Mutating a minibinder against 5-formyltetrahydrofolate cyclo-ligase

Target, from Candidatus Pelagibacterales: MINTEHHLEKKIIRKFLINRRKYLSGDYEEKNMSHVHLRPLLSNINSDYVASYIDYNFELSTNSINRYLIEKNINICLPKINSQTKEINFFKFSSETNLIKNKYNILEPEVTNEIIFPKLVLVPLLAFNESGFRLGYGGGFYDKYFSSQEEKDIIKVGLGFSFQKVNEIPIENHDQKLDWILTESYLYKVI

Starting binder, 64 residues: MTQGERILAAQQKLHPGWQEMNRKALSDAESAGDKENAAFFRKILRKDQASFNSSVAALNELFK

The predicted pose of the binder on its target:
Amino acid sequence: MINTEHHLEKKIIRKFLINRRKYLSGDYEEKNMSHVHLRPLLSNINSDYVASYIDYNFELSTNSINRYLIEKNINICLPKINSQTKEINFFKFSSETNLIKNKYNILEPEVTNEIIFPKLVLVPLLAFNESGFRLGYGGGFYDKYFSSQEEKDIIKVGLGFSFQKVNEIPIENHDQKLDWILTESYLYKVI
Amino acid sequence: MTQGERILAAQQKLHPGWQEMNRKALSDAESAGDKENAAFFRKILRKDQASFNSSVAALNELFK
């Protein structure tokens, strides 16, 4: 009963947030300095991997972040979703990596045999709050991934526009708390 | 309250909060003489209202 109410509430809130992002994203992208604000988290990455993604559907663009990571010779991996299991795996991304659209028009790396286990993960979102919870697209892919990697010390960084901040998010038992929030204009440490 | 009423109430709470934040950002920019940011937040106020109106119209159509 309670889970059904939270599910419907999340579904309707997602539609509002997706539409709002569509209206506002272009103006905020002109001010996107997220690659600059990410720098403090990169000093201790060394040879570990950063999981980024290819932005879709008016998400805060990752282009400047991905370009910055390449320029600094920081190892990058990108997500691919197994549509049958709803699991996420990360694959190495380099200048030679082919990107292929899946059936949802999302760019994914062409599969190799090298599954990567990243140290820092950039997480897309529709909303976030000061407590480090986020509202995602409803598949729970990143929450499932983090749950499956509990013994690894993964740095979870939510990435979105500053206007996507909200006061309250309907929280479910499986929701994973972010460690940081990164926007076009700031980096926030979740306490 | 019905489920629909709870969802509508939550949306009505979110939008005023967003516009309050936008108006404060505009006021701060005007007080600082920051013409670029003032113009930006005037535009954001209009676009955020348009987004809300669009979403309310879509929600009303869904529940007809």

The site was largely helical, with target L8, I12, F16, Y23, L24 and Y28 offering nonpolar surface among the polar N19, R20, D27 and K31. The binder met it with two helices. All structures and binding effects described here were computed, and none was measured.

1. S54E, in helix 2, ranked about level with the starting design. Serine had rested against target Y23; glutamate kept that contact and formed hydrogen bonds to target N19 and Y23. These may only have repaid the cost of stripping water from a carboxylate, and serine was retained.

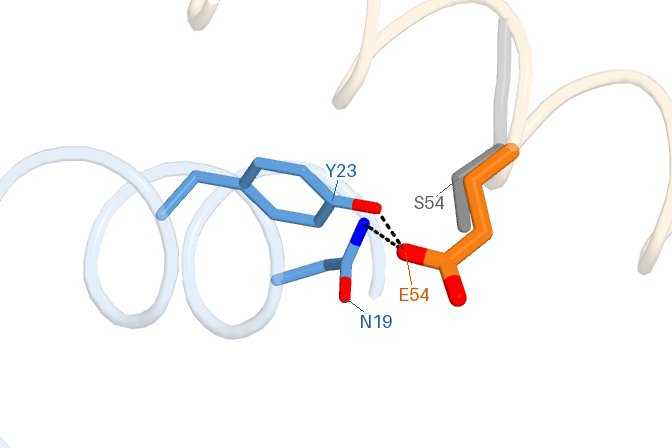
S54E beside target N19 and Y23, with the old side chain gray, the new one orange and target residues blue. Dashes in these pictures mark polar contacts in a single prediction; the text counts only contacts that most of the models share.

2. S55V, one position along, was expected to reduce affinity sharply. Valine still touched target F16 but had no hydroxyl to hydrogen-bond with target N19. The backbone hydrogen bond from binder S51 to N19 also disappeared, suggesting that the small polar serine helped seat this stretch of helix.

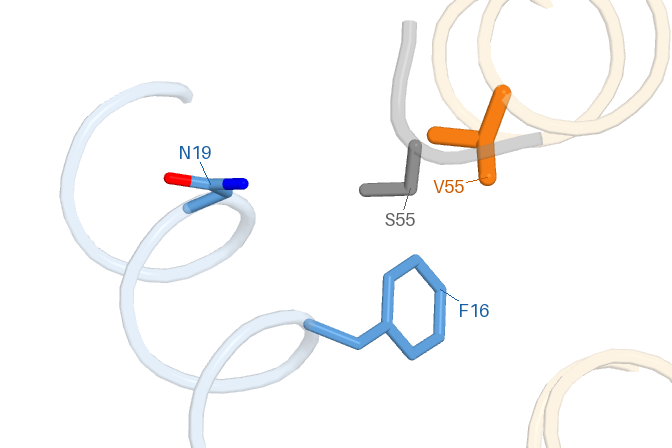
S55V with target F16 and N19.

3. For I7L, in helix 1, predicted affinity was essentially unchanged. Leucine reached target L8 as well as isoleucine's partner, target I12, while binder N37 lost its hydrogen bond to target K31. Either aliphatic shape seemed to suit this patch, and the starting design remained the current lead.

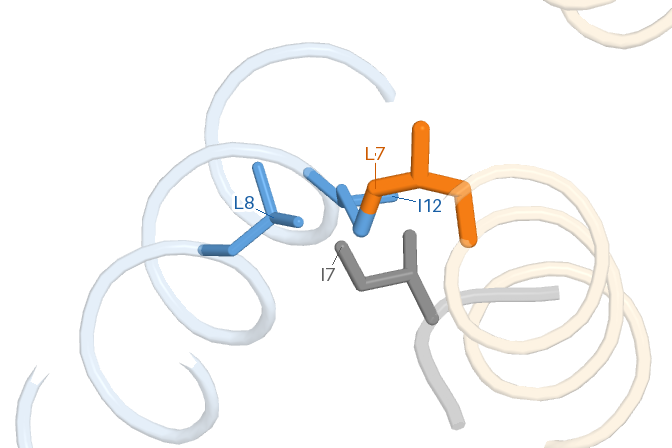
I7L near target L8 and I12, with the old binder superimposed on the new pose.

4. H15F, also in helix 1, was computed to be favorable and became the current lead. Neither histidine nor phenylalanine made lasting contact with the target. Elsewhere, binder A10 and V56 gained contact with target F16, and binder L14 with target I13, while binder Q3, Q11 and N37 lost their partners. The benefit was probably indirect, perhaps through altered packing of the binder's helices.

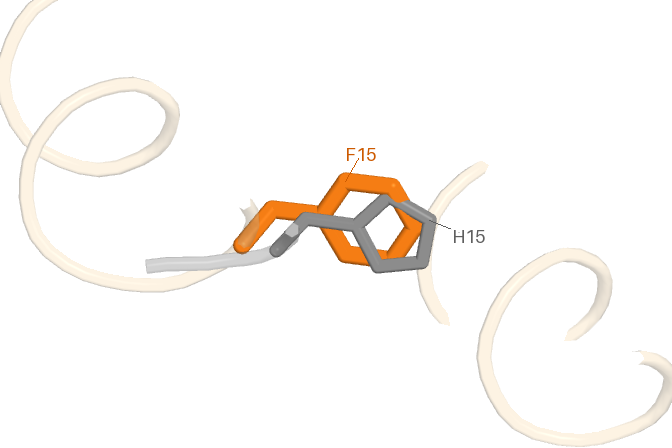
H15F, with no target residue near enough to be drawn.

5. S51D, in helix 2, was expected to hurt. Aspartate stayed against target Y23, but the backbone hydrogen bond to target N19 was lost, and contacts along helix 1 shifted. Since both residues have the same backbone, the larger, charged side chain presumably disturbed the local fit.

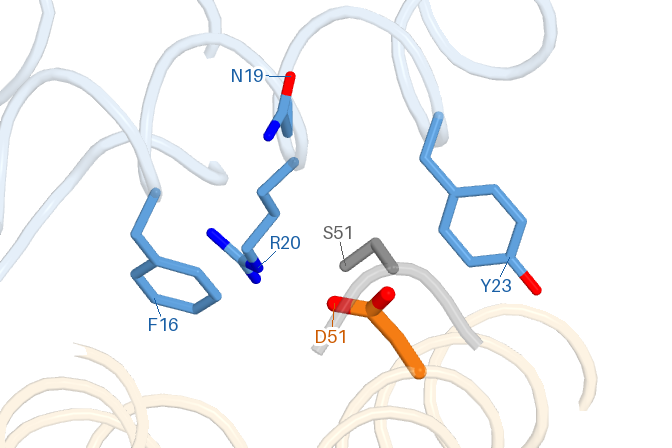
S51D among target F16, N19, R20 and Y23.

6. D48G ranked far worse than the current lead. Aspartate had lain against target R20 and formed a salt bridge with it; with glycine, the binder could not be placed reliably on the target. Loss of the charge pair was a likely cause, although glycine may also have loosened helix 2.

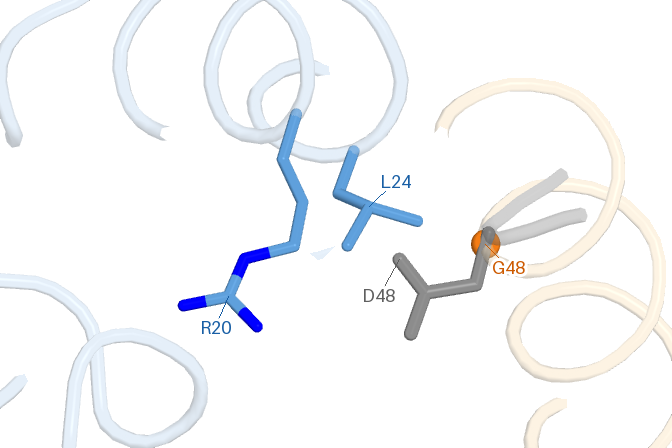
D48G with target R20 and L24.

7. R6K, in helix 1, was computed to be unfavorable despite preserving the positive charge. Arginine had formed a salt bridge with target E5 and touched target L8, whereas lysine merely rested against E5. The longer reach and broad guanidinium group of arginine probably served this spot better.

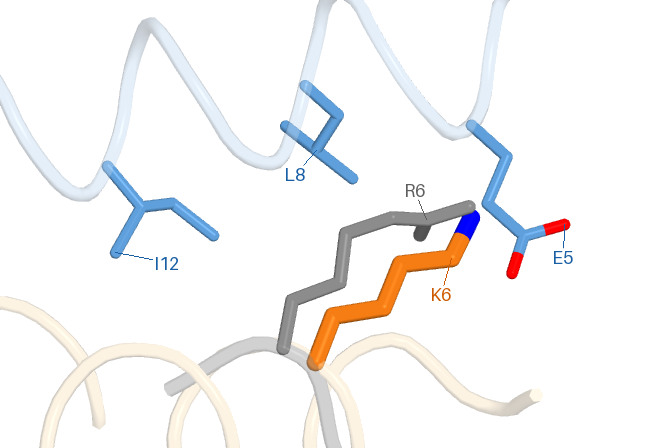
R6K near target E5, L8 and I12.

8. L59F, late in helix 2, was expected to reduce affinity. Leucine had nestled against target I12, K15 and F16, but phenylalanine only grazed I12. The rigid ring apparently could not fit where the branched chain had, so a larger hydrophobic residue yielded less packing.

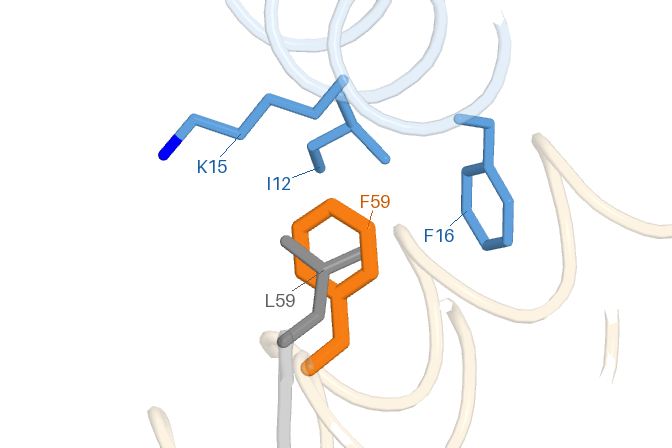
L59F with target I12, K15 and F16.

9. F40H, near the other end of that helix, ranked worse. Phenylalanine had spanned target D27, Y28 and K31; histidine retained only Y28. A smaller, more polar ring was probably a poorer cover for the tyrosine and the neighboring side-chain carbons.

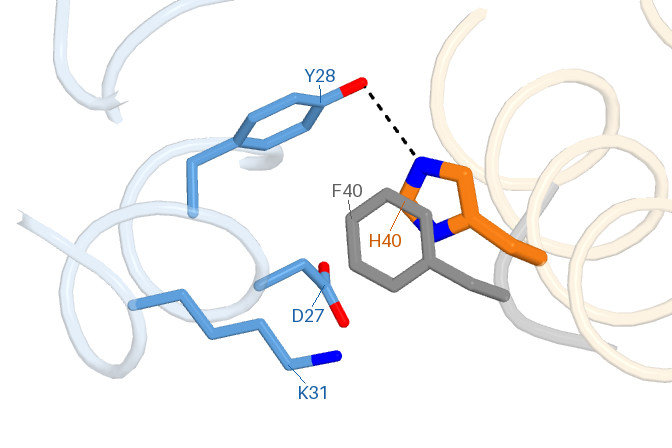
F40H facing target D27, Y28 and K31.

10. The charge reversal K47E was computed to be strongly unfavorable. Lysine had formed a salt bridge with target D27 and a hydrogen bond to the backbone of target Y23. Glutamate could replace neither and would be expected to repel D27. The binder adopted a different pose, with the glutamate touching and hydrogen-bonding to target Y28.

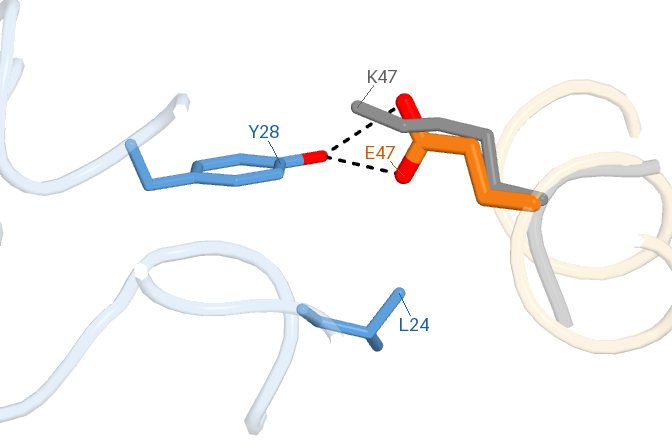
K47E near target L24 and Y28, with the old binder superimposed on the new pose.

11. S54I was expected to hurt substantially. In the current lead, serine hydrogen-bonded to target N19 and touched target Y23; isoleucine kept only the Y23 contact. Helix 1 contacts also changed, with binder K13 losing its salt bridge to target E9. Given that glutamate had been tolerated, lost polarity or branching close to the backbone seemed a likelier problem than size.

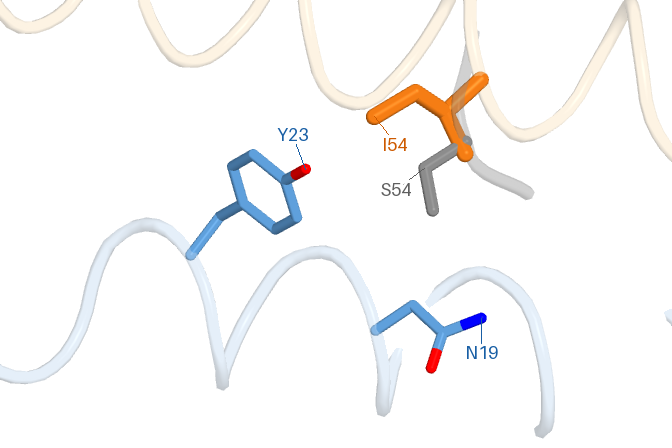
S54I beside target N19 and Y23.

12. Q11M, in helix 1, was expected to enhance affinity and joined H15F in the current lead. Glutamine had held no consistent target contact in the preceding lead, whereas methionine lay across target I12, I13 and F16. Binder Q3 and I7 also gained contact with target L8, though binder R6, A10 and K13 each lost an interaction. Replacing an amide with a nonpolar chain plausibly suited this hydrophobic patch.

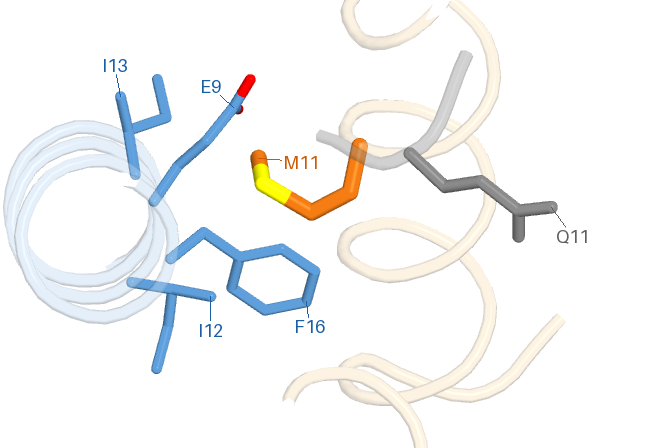
Q11M with target E9, I12, I13 and F16.

13. M11V was computed to be roughly neutral, so methionine stayed. Valine kept target F16 but gave up I12 and I13, while binder I7 and A10 picked up target E9. Nonpolar character near F16 may therefore have mattered more than the full reach of methionine.

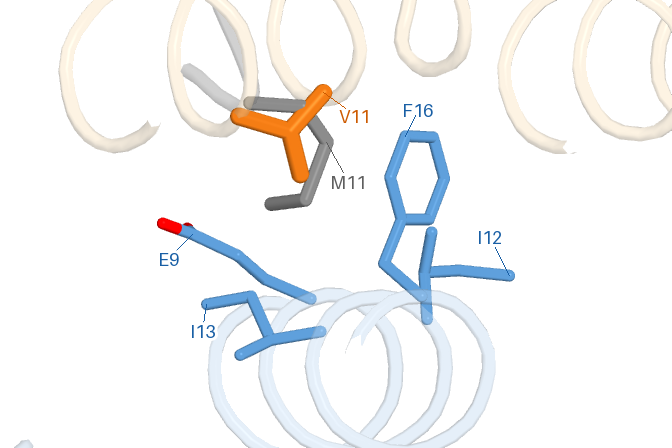
M11V with target E9, I12, I13 and F16.

14. With W18N, in helix 1, the design ranked much worse. Tryptophan had covered target F16, L17, R20 and V166, with a backbone hydrogen bond involving R20. Asparagine still touched R20 and hydrogen-bonded to it and to the backbone of target K165, but left the hydrophobic partners behind. Binder M11 also lost target I12 and I13. Polar bonds apparently could not replace the broad indole surface.

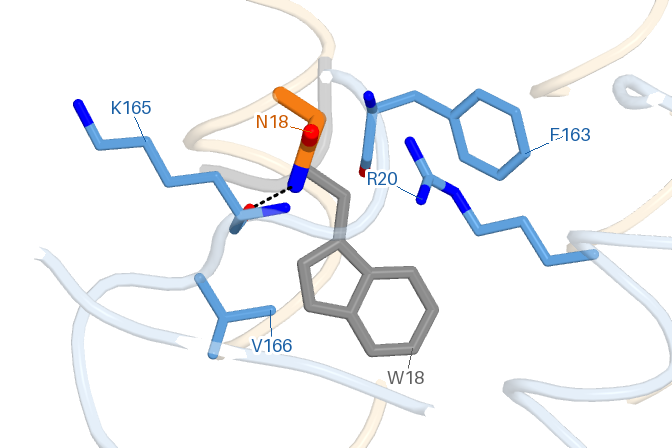
W18N near target R20, F163, K165 and V166, with the old binder superimposed on the new pose.

15. S54D was expected neither to help nor to hurt, and was not kept. Serine only brushed target N19 and Y23 in the current lead; aspartate hydrogen-bonded to both and leaned on Y23. As with glutamate, additional hydrogen bonds brought no clear predicted gain.

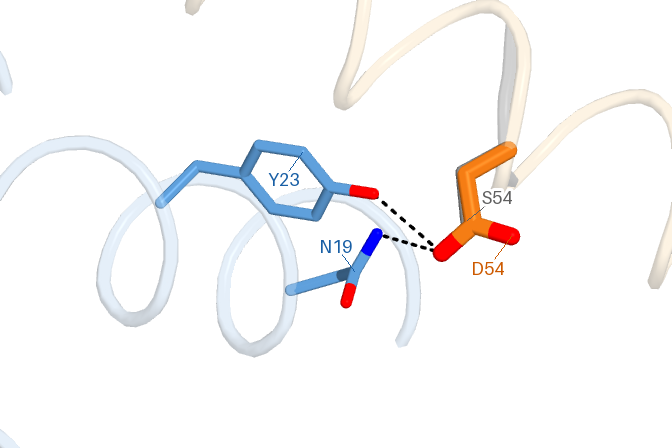
S54D beside target N19 and Y23.

The best design was H15F+Q11M, which ranked far better than the start and had a confidently predicted interface: MTQGERILAAMQKLFPGWQEMNRKALSDAESAGDKENAAFFRKILRKDQASFNSSVAALNELFK

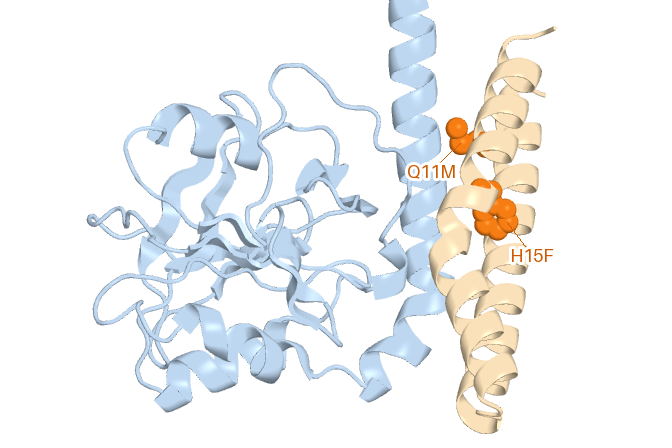
The final complex, with the target pale blue, the binder pale orange and the mutated side chains as orange spheres.

For this target, the predictions favored well-fitted nonpolar side chains around target I12 and F16: methionine or valine at binder position 11, isoleucine or leucine at 7, leucine at 59 and the large tryptophan at 18. They also favored phenylalanine at binder position 40, against target Y28, and at 15, away from direct contact.

Among polar contacts, they favored binder R6, D48 and K47 opposite target E5, R20 and D27, respectively. Near target N19, serine was preferred at binder positions 51 and 55, while 54 accepted serine, aspartate or glutamate. The changes to avoid, by these predictions, were removing or reversing the paired charges, shortening binder R6 to lysine, placing branched hydrophobic residues at 54 or 55, aspartate at 51 or phenylalanine at 59, and trading the aromatics at 18 and 40 for smaller, more polar residues.